The target was a thioesterase domain-containing protein from Dothideomycetes.

Target sequence, possibly a single domain: MADTSAFQQRMADMKEMFQGLEPEDRIMLILRGIQTLDDRFTAEFFDDTFKFVGVTRPKDGTAVVTFSFPVKKFYTNIMGSLHGGAQATIFDAVTTLALQAVAEPEKGQWLEGGGVSRTLNVTYLRPAPEGERVLLECEVVHAGKRLCLLRGVMKRERDGAIISTCEHNKSVVERGNDWKL

Starting nanobody, numbered sequentially along the chain: EVQLLESGGGLVQAGDSLRLSCAASGRTRSLLSMGWFRQAPGKEREFVAAILLPIDATYYADSVKGRFTISRDNAKNTVYLQMNSLKPEDTAIYYCAADTDLDSVGRFRRNAAGYWGQGTQVTVSS

The two are predicted to dock like this:
């Protein structure tokens, strides 16, 4: 991490910018930021075909954020189906984006990368071949000051059949840690 | 690497309009923001306007709000500054700027950016 004053200035700049944005705009901006990282492990997973669809809020303090993407060859295993590791990678990054639907940017809560993962549990139920369109629903089940619980479901867009599910537990990053998204 | 090329500067009369263009080339998919700065003779460079490319959110300095409009043409990787109701105090070298960071608008307001153009002169006579 850069020195403390530079970090504090960067956080202030982000709070100012994010305070003026609707949650949907914050999600799209962060997704685009992820899509431009060409020197990271995830660079090939999030191209321009990975789309934000929308947000719903079934209860106060919760949200469901939906994305859509096609299964591209890069994401497949040797049998031609969406790779289990690719699914875990997508769940890890994208369920974290759902926190922006409930985050309070003026307080800095969940602003930078959404904390760190404590557990990521994926259950694989159906294959999704190359070319299949996937609808990914990301739910904020609970978001506290230090801990959150996120859930994800990947469905075949054409018929709603469940491809896989995810439970993702995260905690805040302590100040002074260098881990970042 | 990103290169920025400004155009559209010139000499105009007070009250006239002028449109500046900034064409970006190179690794432009990494850009999250573009904007305009200006530097008048004997003064520090100052922020004028910015646009967050993914969502088209726009930001303006108070001195130009209501008179200047920033916009873009995604098909050409080009950002525009429409300057209406020009005043002699708008005389300056106008610089295009761009950045790849999520905090880039705040950085623009502190006169910092990742990429800069060479500038184009705008002169507004009485």
């Amino acid at each position: 991490m850069a020195d403390t004053s530079a970090f504090q200035q960067r956080m202030a700049d982000m709070k100012e910018m994010f305070q003026g944005l609707e949650p949907e705009d914050r999600i799209m901006l962060i997704l685009r930021g992820i899509q431009t990282l060409d020197d990271r492990f995830t660079a090939e997973f999030f191209d321009d075909t990975f789309k934000f669809v929308g947000v719903t809020r079934p209860k106060d303090g919760t949200a469901v954020v939906t994305f859509s993407f096609p299964v591209k060859k890069f994401y497949t295993n040797i049998m031609g189906s969406l790779h289990g590791g690719a699914q875990a990678t997508i769940f890890d990054a994208v369920t974290t984006l759902a926190l922006q639907a409930v985050a309070e940017p003026e307080k800095g809560q969940w602003l930078e990368g959404g904390g760190v993962s404590r557990t990521l549990n994926v259950t694989y139920l159906r294959p999704a071949p190359e070319g299949e369109r996937v609808l990914l629903e990301c739910e904020v089940v609970h978001a506290g000051k230090r801990l959150c619980l996120l859930r994800g479901v990947m469905k075949r867009e054409r018929d709603g059949a469940i491809i896989s599910t995810c439970e993702h537990n995260k905690s805040v990053v302590e100040r002074g840690n260098d881990w970042k998204l | 690497e990103v290169q920025l090329l400004e155009s559209g500067g010139g000499l105009v009369q007070a009250g006239d309009s002028l449109r500046l263009s900034c064409a970006a080339s190179g690794r432009t998919r990494s850009l999250l923001s573009m904007g305009w700065f200006r530097q008048a003779p004997g003064k520090e460079r100052e922020f004028v306007a910015a646009i967050l490319l993914p969502i088209d959110a726009t930001y303006y300095a108070d001195s130009v709000k209501g008179r200047f409009t920033i916009s873009r043409d995604n098909a050409k990787n080009t950002v525009y500054l429409q300057m209406n109701s020009l005043k002699p105090e708008d005389t300056a070298i106008y610089y295009c700027a761009a950045d790849t960071d999520l905090d880039s608008v705040g950085r623009f307001r502190r006169n910092a950016a990742g990429y800069w153009g060479q500038g184009t002169q705008v002169t507004v006579s009485s």

All structures and rankings here were computational predictions, and no affinity was measured.

## Variant 1: Arg109Tyr

Arg109, in the binder's CDR3, formed a salt bridge with Glu16 on a target helix. Replacing it with tyrosine ranked worse than the starting design, which remained the incumbent. Tyr109 found no stable partner, and binder Asp103 lost contact with target Arg10. The neutral ring probably could not make up for the missing charge pair.

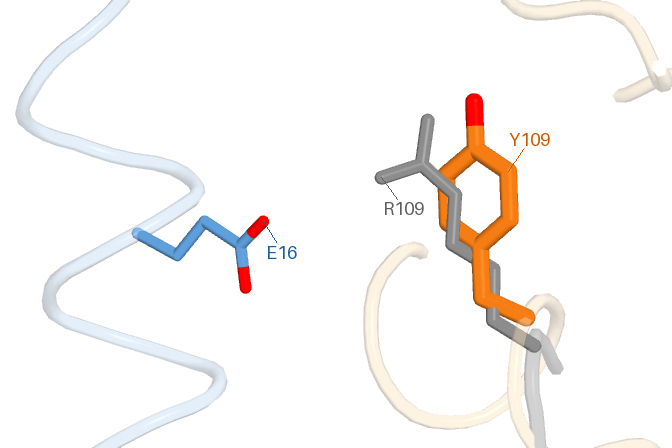
Arg109Tyr beside target Glu16, with the old side chain gray, the new one orange and target residues blue. Each close-up shows one of several predicted models, with close polar atoms joined by dashes; the text follows the consensus of the predictions, so the two can differ.

## Variant 2: Asp103Gly

CDR3 residue Asp103 lay against target Arg10, close to the like charge of target Asp13. Mutation to glycine left the ranking essentially unchanged and was not kept. Gly103 only grazed target Asp13, Met14 and Met17, so any relief from repulsion may have been offset by lost packing.

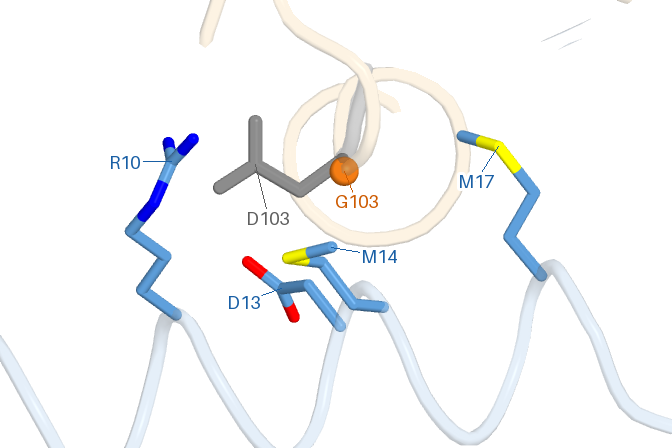
Asp103Gly with target Arg10, Asp13, Met14 and Met17.

## Variant 3: Arg27Lys/Gly106His

Arg27 in CDR1 paired with Asp38 in a target loop, while Gly106 in CDR3 scarcely reached target Asp13. The calculation disfavored the double mutation. Lys27 preserved the salt bridge, and His106 packed against target Asp13, Glu16 and Met17, hydrogen-bonding to Glu16. However, binder Leu52 lost target Met17 and binder Arg110 lost target Gln9. The histidine may have displaced its neighbors, though neither mutation was tested alone.

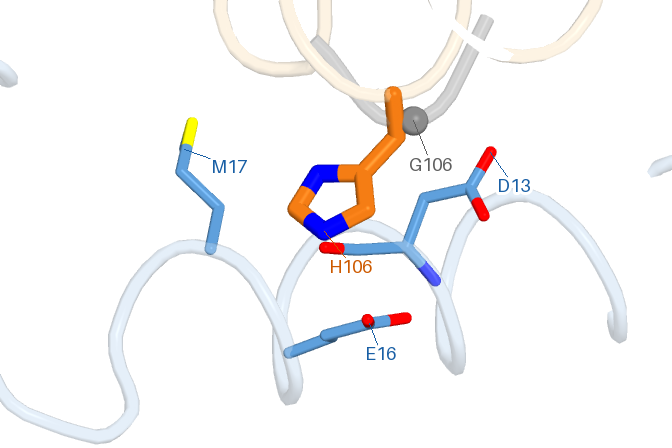
Gly106His with target Asp13, Glu16 and Met17.

## Variant 4: Pro54Met/Asp103Asn/Arg107Lys/Arg110Gln

Pro54 in CDR2 rested on target Leu29 and Arg32. In CDR3, Asp103 met target Arg10, Arg107 brushed target Asp13, and Arg110 touched target Gln9 and formed a salt bridge with Asp13. This variant ranked far lower, with no reliable binding pose. Losing the proline's rigidity or the Arg110 charge could have contributed.

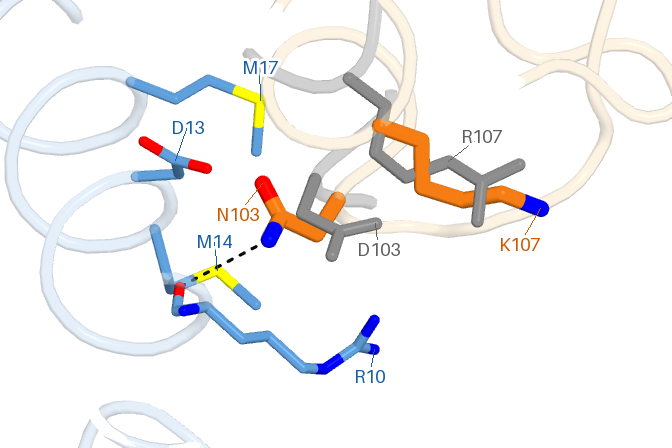
Asp103Asn and Arg107Lys with target Arg10, Asp13, Met14 and Met17.

## Variant 5: Pro54Leu/Leu102Tyr

Both Pro54 and CDR3 residue Leu102 contacted target Leu29, with the proline also reaching target Arg32. Together the mutations ranked far worse, and the binder could not be placed with confidence. Two larger side chains may have crowded this helix surface.

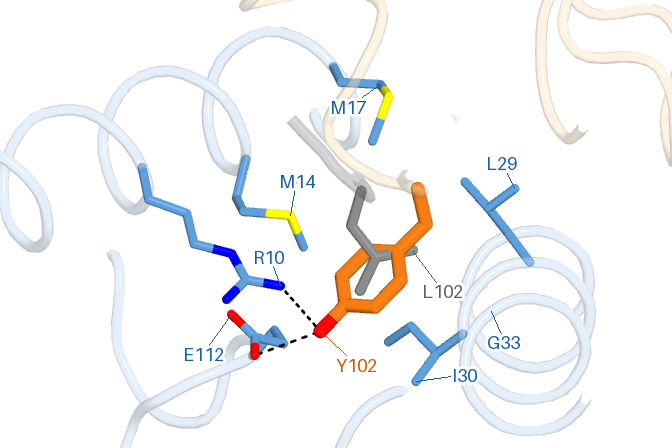
Leu102Tyr with target residues including Met14, Met17, Leu29 and Ile30.

## Variant 6: Arg27Lys/Ile55Ala/Tyr59His/Leu102Pro

Arg27 paired with target Asp38, and Leu102 lay on target Leu29. In CDR2, Ile55 covered target Leu21, Asp25 and Met28, while Tyr59 skimmed target Met17 and Leu21. The combination was strongly disfavored and gave no trustworthy pose. Alanine offered less nonpolar surface and proline may have distorted CDR3, but the cause remained unresolved.

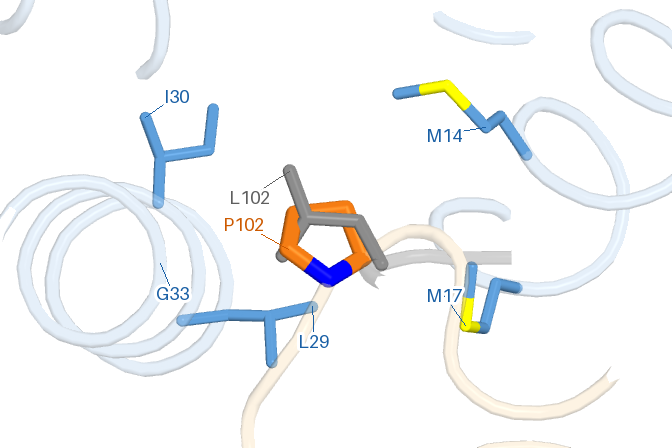
Leu102Pro with target Met14, Met17, Leu29, Ile30 and Gly33.

## Variant 7: Arg27Tyr/Arg29Gly

These CDR1 arginines formed salt bridges with target loop residues, Arg27 with Asp38 and Arg29 with Asp48. Arg29 also made a backbone hydrogen bond to target Arg32, despite their like charges. Replacing both was expected to hurt. The pose became uncertain, plausibly because neither new residue could supply a positive charge.

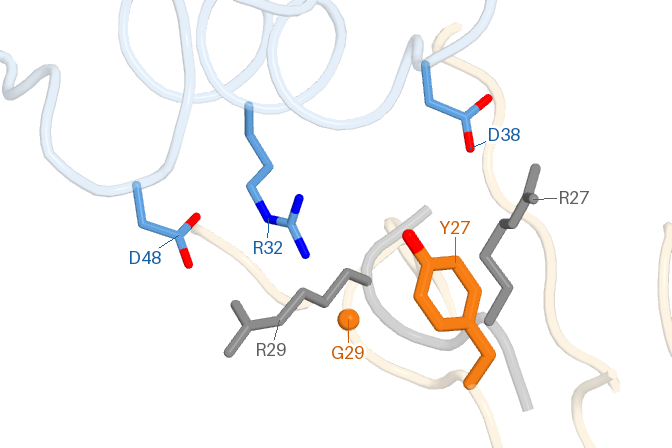
Arg27Tyr and Arg29Gly with target Arg32, Asp38 and Asp48.

## Variant 8: Arg27Asn/Tyr59Lys/Leu102Thr/Arg109Glu

Arg27 and Arg109 paired with target Asp38 and Glu16, respectively, Leu102 contacted target Leu29, and Tyr59 lay at the edge of target Met17 and Leu21. The variant ranked far below the incumbent, and no dependable pose emerged. Removing both cations and placing an acid near target Glu16 was a likely, though unproven, cause.

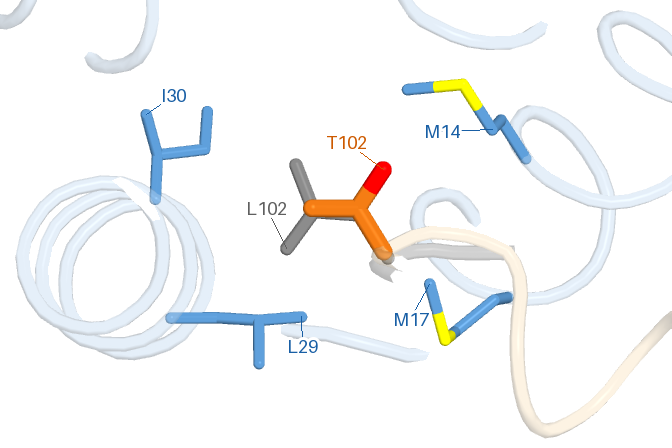
Leu102Thr, overlaid on the earlier design's pose, with target Met14, Met17, Leu29 and Ile30.

## Variant 9: Arg29Gly

Binder Arg29, the partner of target Asp48 and Arg32, was next mutated alone. The result ranked lower. Gly29 retained the backbone hydrogen bond to Arg32, and binder Leu102 gained contact with target Gly33, but the salt bridge disappeared. Attraction to Asp48 apparently outweighed repulsion from Arg32, although glycine may also have loosened the loop.

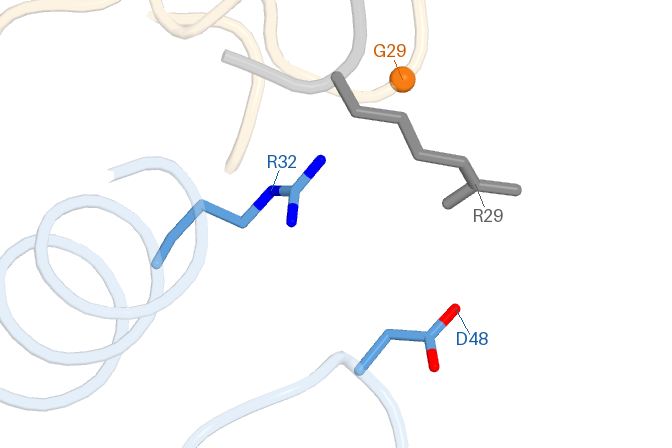
Arg29Gly with target Arg32 and Asp48.

## Variant 10: Asp103Tyr

Asp103, lying against target Arg10 and near target Asp13, was this time replaced by tyrosine. The variant ranked better and became the incumbent. Tyr103 packed against target Arg10, Asp13, Met14, Met17, Phe18 and Glu112, and hydrogen-bonded to Glu112. Since glycine had removed the charge without benefit, the gain probably depended on filling this partly nonpolar site.

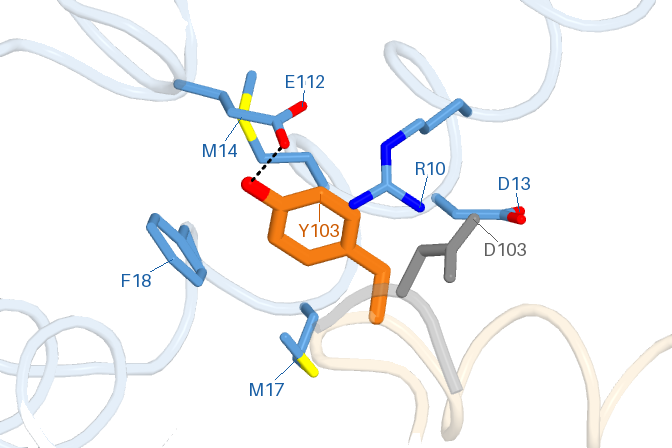
Asp103Tyr with target Arg10, Asp13, Met14, Met17, Phe18 and Glu112.

## Variant 11: Ile55Tyr/Tyr59Phe

In the new incumbent, Ile55 still covered target Leu21, Asp25 and Met28, and Tyr59 lightly touched target Met17 and Leu21. Mutating both ranked much lower. Tyr55 left its patch for target Leu29, which binder Pro54 no longer reached, and Phe59 made no lasting contact. Although binder Arg109 gained packing against target Glu16, the ring at position 55 seemed to have upset the fit of CDR2.

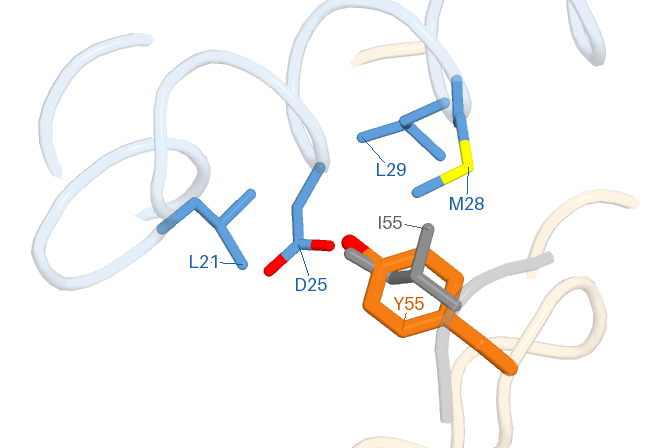
Ile55Tyr with target Leu21, Asp25, Met28 and Leu29.

## Variant 12: Ile55Val/Leu102Ile/Tyr103Leu/Gly106Val

Ile55 held the same patch, Leu102 contacted target Leu29 and Ile30, Tyr103 spanned the site around target Met14, and Gly106 grazed target Asp13 and Glu16. The calculation favored this variant, and all four mutations were carried forward.

Val55 kept target Asp25 and Met28, Ile102 kept target Leu29, and Leu103 kept target Arg10, Asp13, Met14 and Met17 while giving up Phe18 and Glu112. Val106 settled against target Asp13, Glu16 and Met17. Binder Leu52 gained target Leu21 and Leu29, whereas binder Leu32 and Arg110 lost target Gly33 and Gln9, respectively. Compact aliphatic side chains may have seated the loops better, but no single mutation could be credited.

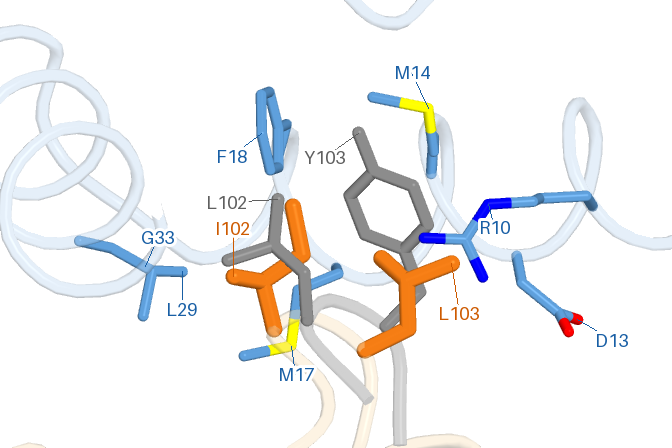
Tyr103Leu and Leu102Ile with target residues including Arg10, Met14, Met17 and Leu29.

## Variant 13: Arg29Thr/Val55Arg/Val106His/Arg110Lys

Arg29 engaged target Arg32, Asp48 and the Gln35 backbone, and Val55 lay on target Asp25 and Met28. Val106 covered target Asp13, Glu16 and Met17, while Arg110 paired with that aspartate. The four mutations ranked far worse. Arg55 formed a salt bridge with Asp25 and His106 a hydrogen bond with Asp13, but Thr29 only brushed Arg32, Lys110 had no consistent partner, and binder Leu52 lost Met17. The new polar contacts apparently did not compensate for those lost.

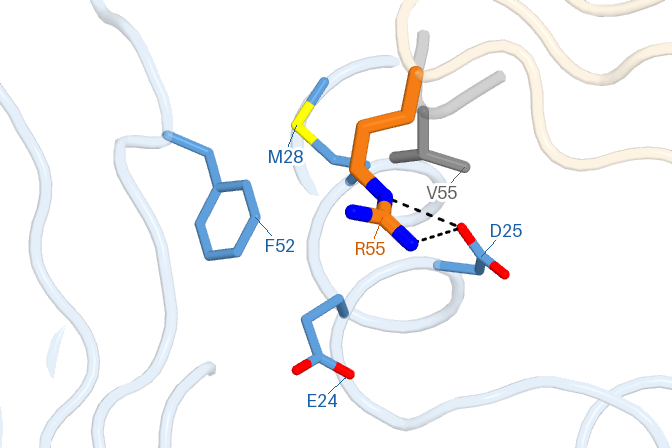
Val55Arg with target Glu24, Asp25, Met28 and Phe52, the old binder overlaid on the new pose.

## Variant 14: Ala57Lys/Ser104Gly

Ala57 in CDR2 just reached target Leu21, and Ser104 in CDR3 had no persistent target contact. This pair ranked higher and was adopted. Lys57 packed against Leu21, presumably through its hydrocarbon stem, while Gly104 remained uninvolved. The added packing or a freer CDR3 backbone might have helped, but the two were not separated.

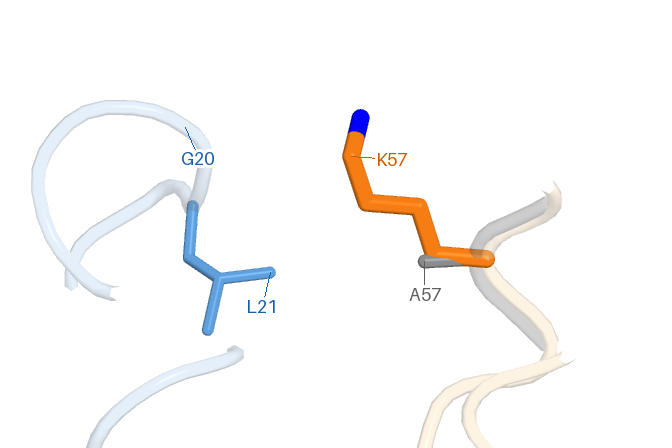
Ala57Lys with target Gly20 and Leu21.

## Variant 15: Leu103Val

Binder Leu103 contacted target Arg10, Asp13, Met14 and Met17. Valine ranked about the same, so leucine was retained. Val103 lost only Arg10, suggesting that covering the methionines and Asp13 sufficed.

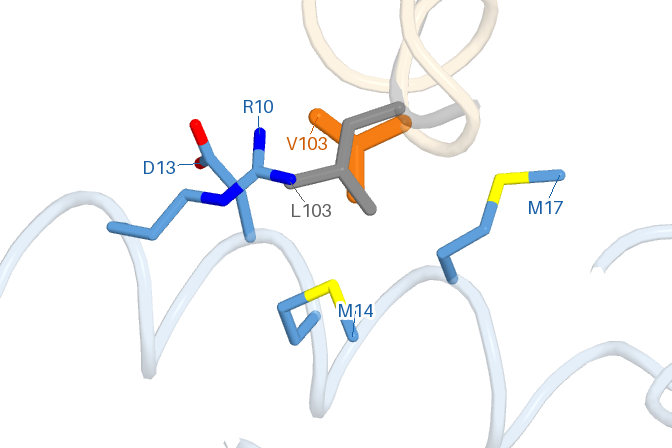
Leu103Val with target Arg10, Asp13, Met14 and Met17.

## Variant 16: Val106Gly

Binder Val106 rested against target Asp13, Glu16 and Met17. Restoring glycine made no appreciable difference to the ranking, and the incumbent stood. Gly106 only skimmed Asp13 and Met17, while binder Arg110 packed against Asp13, perhaps compensating. The valine thus appeared dispensable in this background.

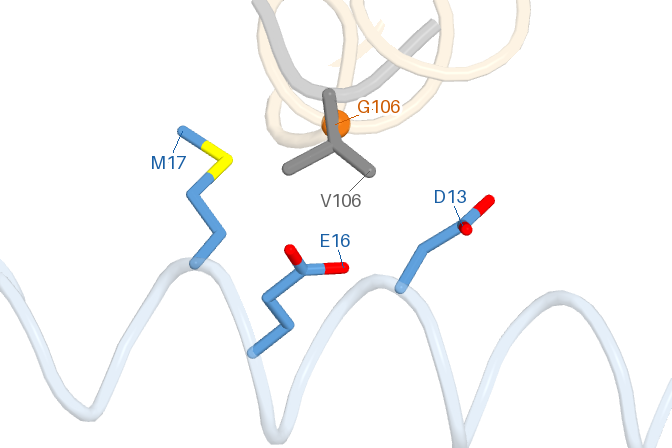
Val106Gly with target Asp13, Glu16 and Met17.

## The resulting design

The best design, variant 14, carried Ile55Val/Ala57Lys/Leu102Ile/Asp103Leu/Ser104Gly/Gly106Val. It ranked far above the starting nanobody, with a confidently predicted interface.

Its sequence was: EVQLLESGGGLVQAGDSLRLSCAASGRTRSLLSMGWFRQAPGKEREFVAAILLPVDKTYYADSVKGRFTISRDNAKNTVYLQMNSLKPEDTAIYYCAADTDILGVVRFRRNAAGYWGQGTQVTVSS

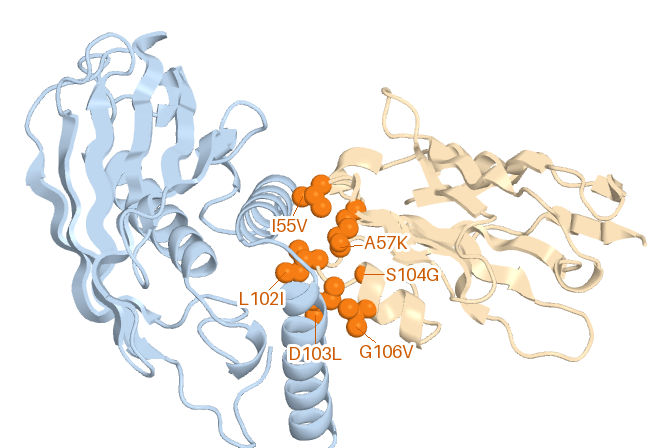
The whole final complex, with the target pale blue, the binder pale orange and side chains differing from the start as orange spheres.

The predictions favored a nonpolar center bordered by charge pairs. Binder Leu52, Pro54, Val55, Ile102, Leu103 and Val105, joined by Lys57, covered target Met14, Met17, Leu21, Met28 and Leu29. Position 103 gave the clearest lesson: tyrosine was preferred to aspartate, and leucine and valine later served equally well. Position 106 accepted either valine or glycine.

Around this center, binder arginines 27, 29, 109 and 110 met target Asp38, Asp48, Glu16 and Asp13, respectively, and binder Asp101 paired with target Arg10. Single mutations supported keeping Arg29 and Arg109, while the case for the other arginines rested on combined changes. With that same caveat, the predictions argued against replacing Pro54, against tyrosine or arginine at 55, and against histidine at 106. Overall, they favored keeping the salt bridges and covering the target's methionine and leucine surface without crowding it.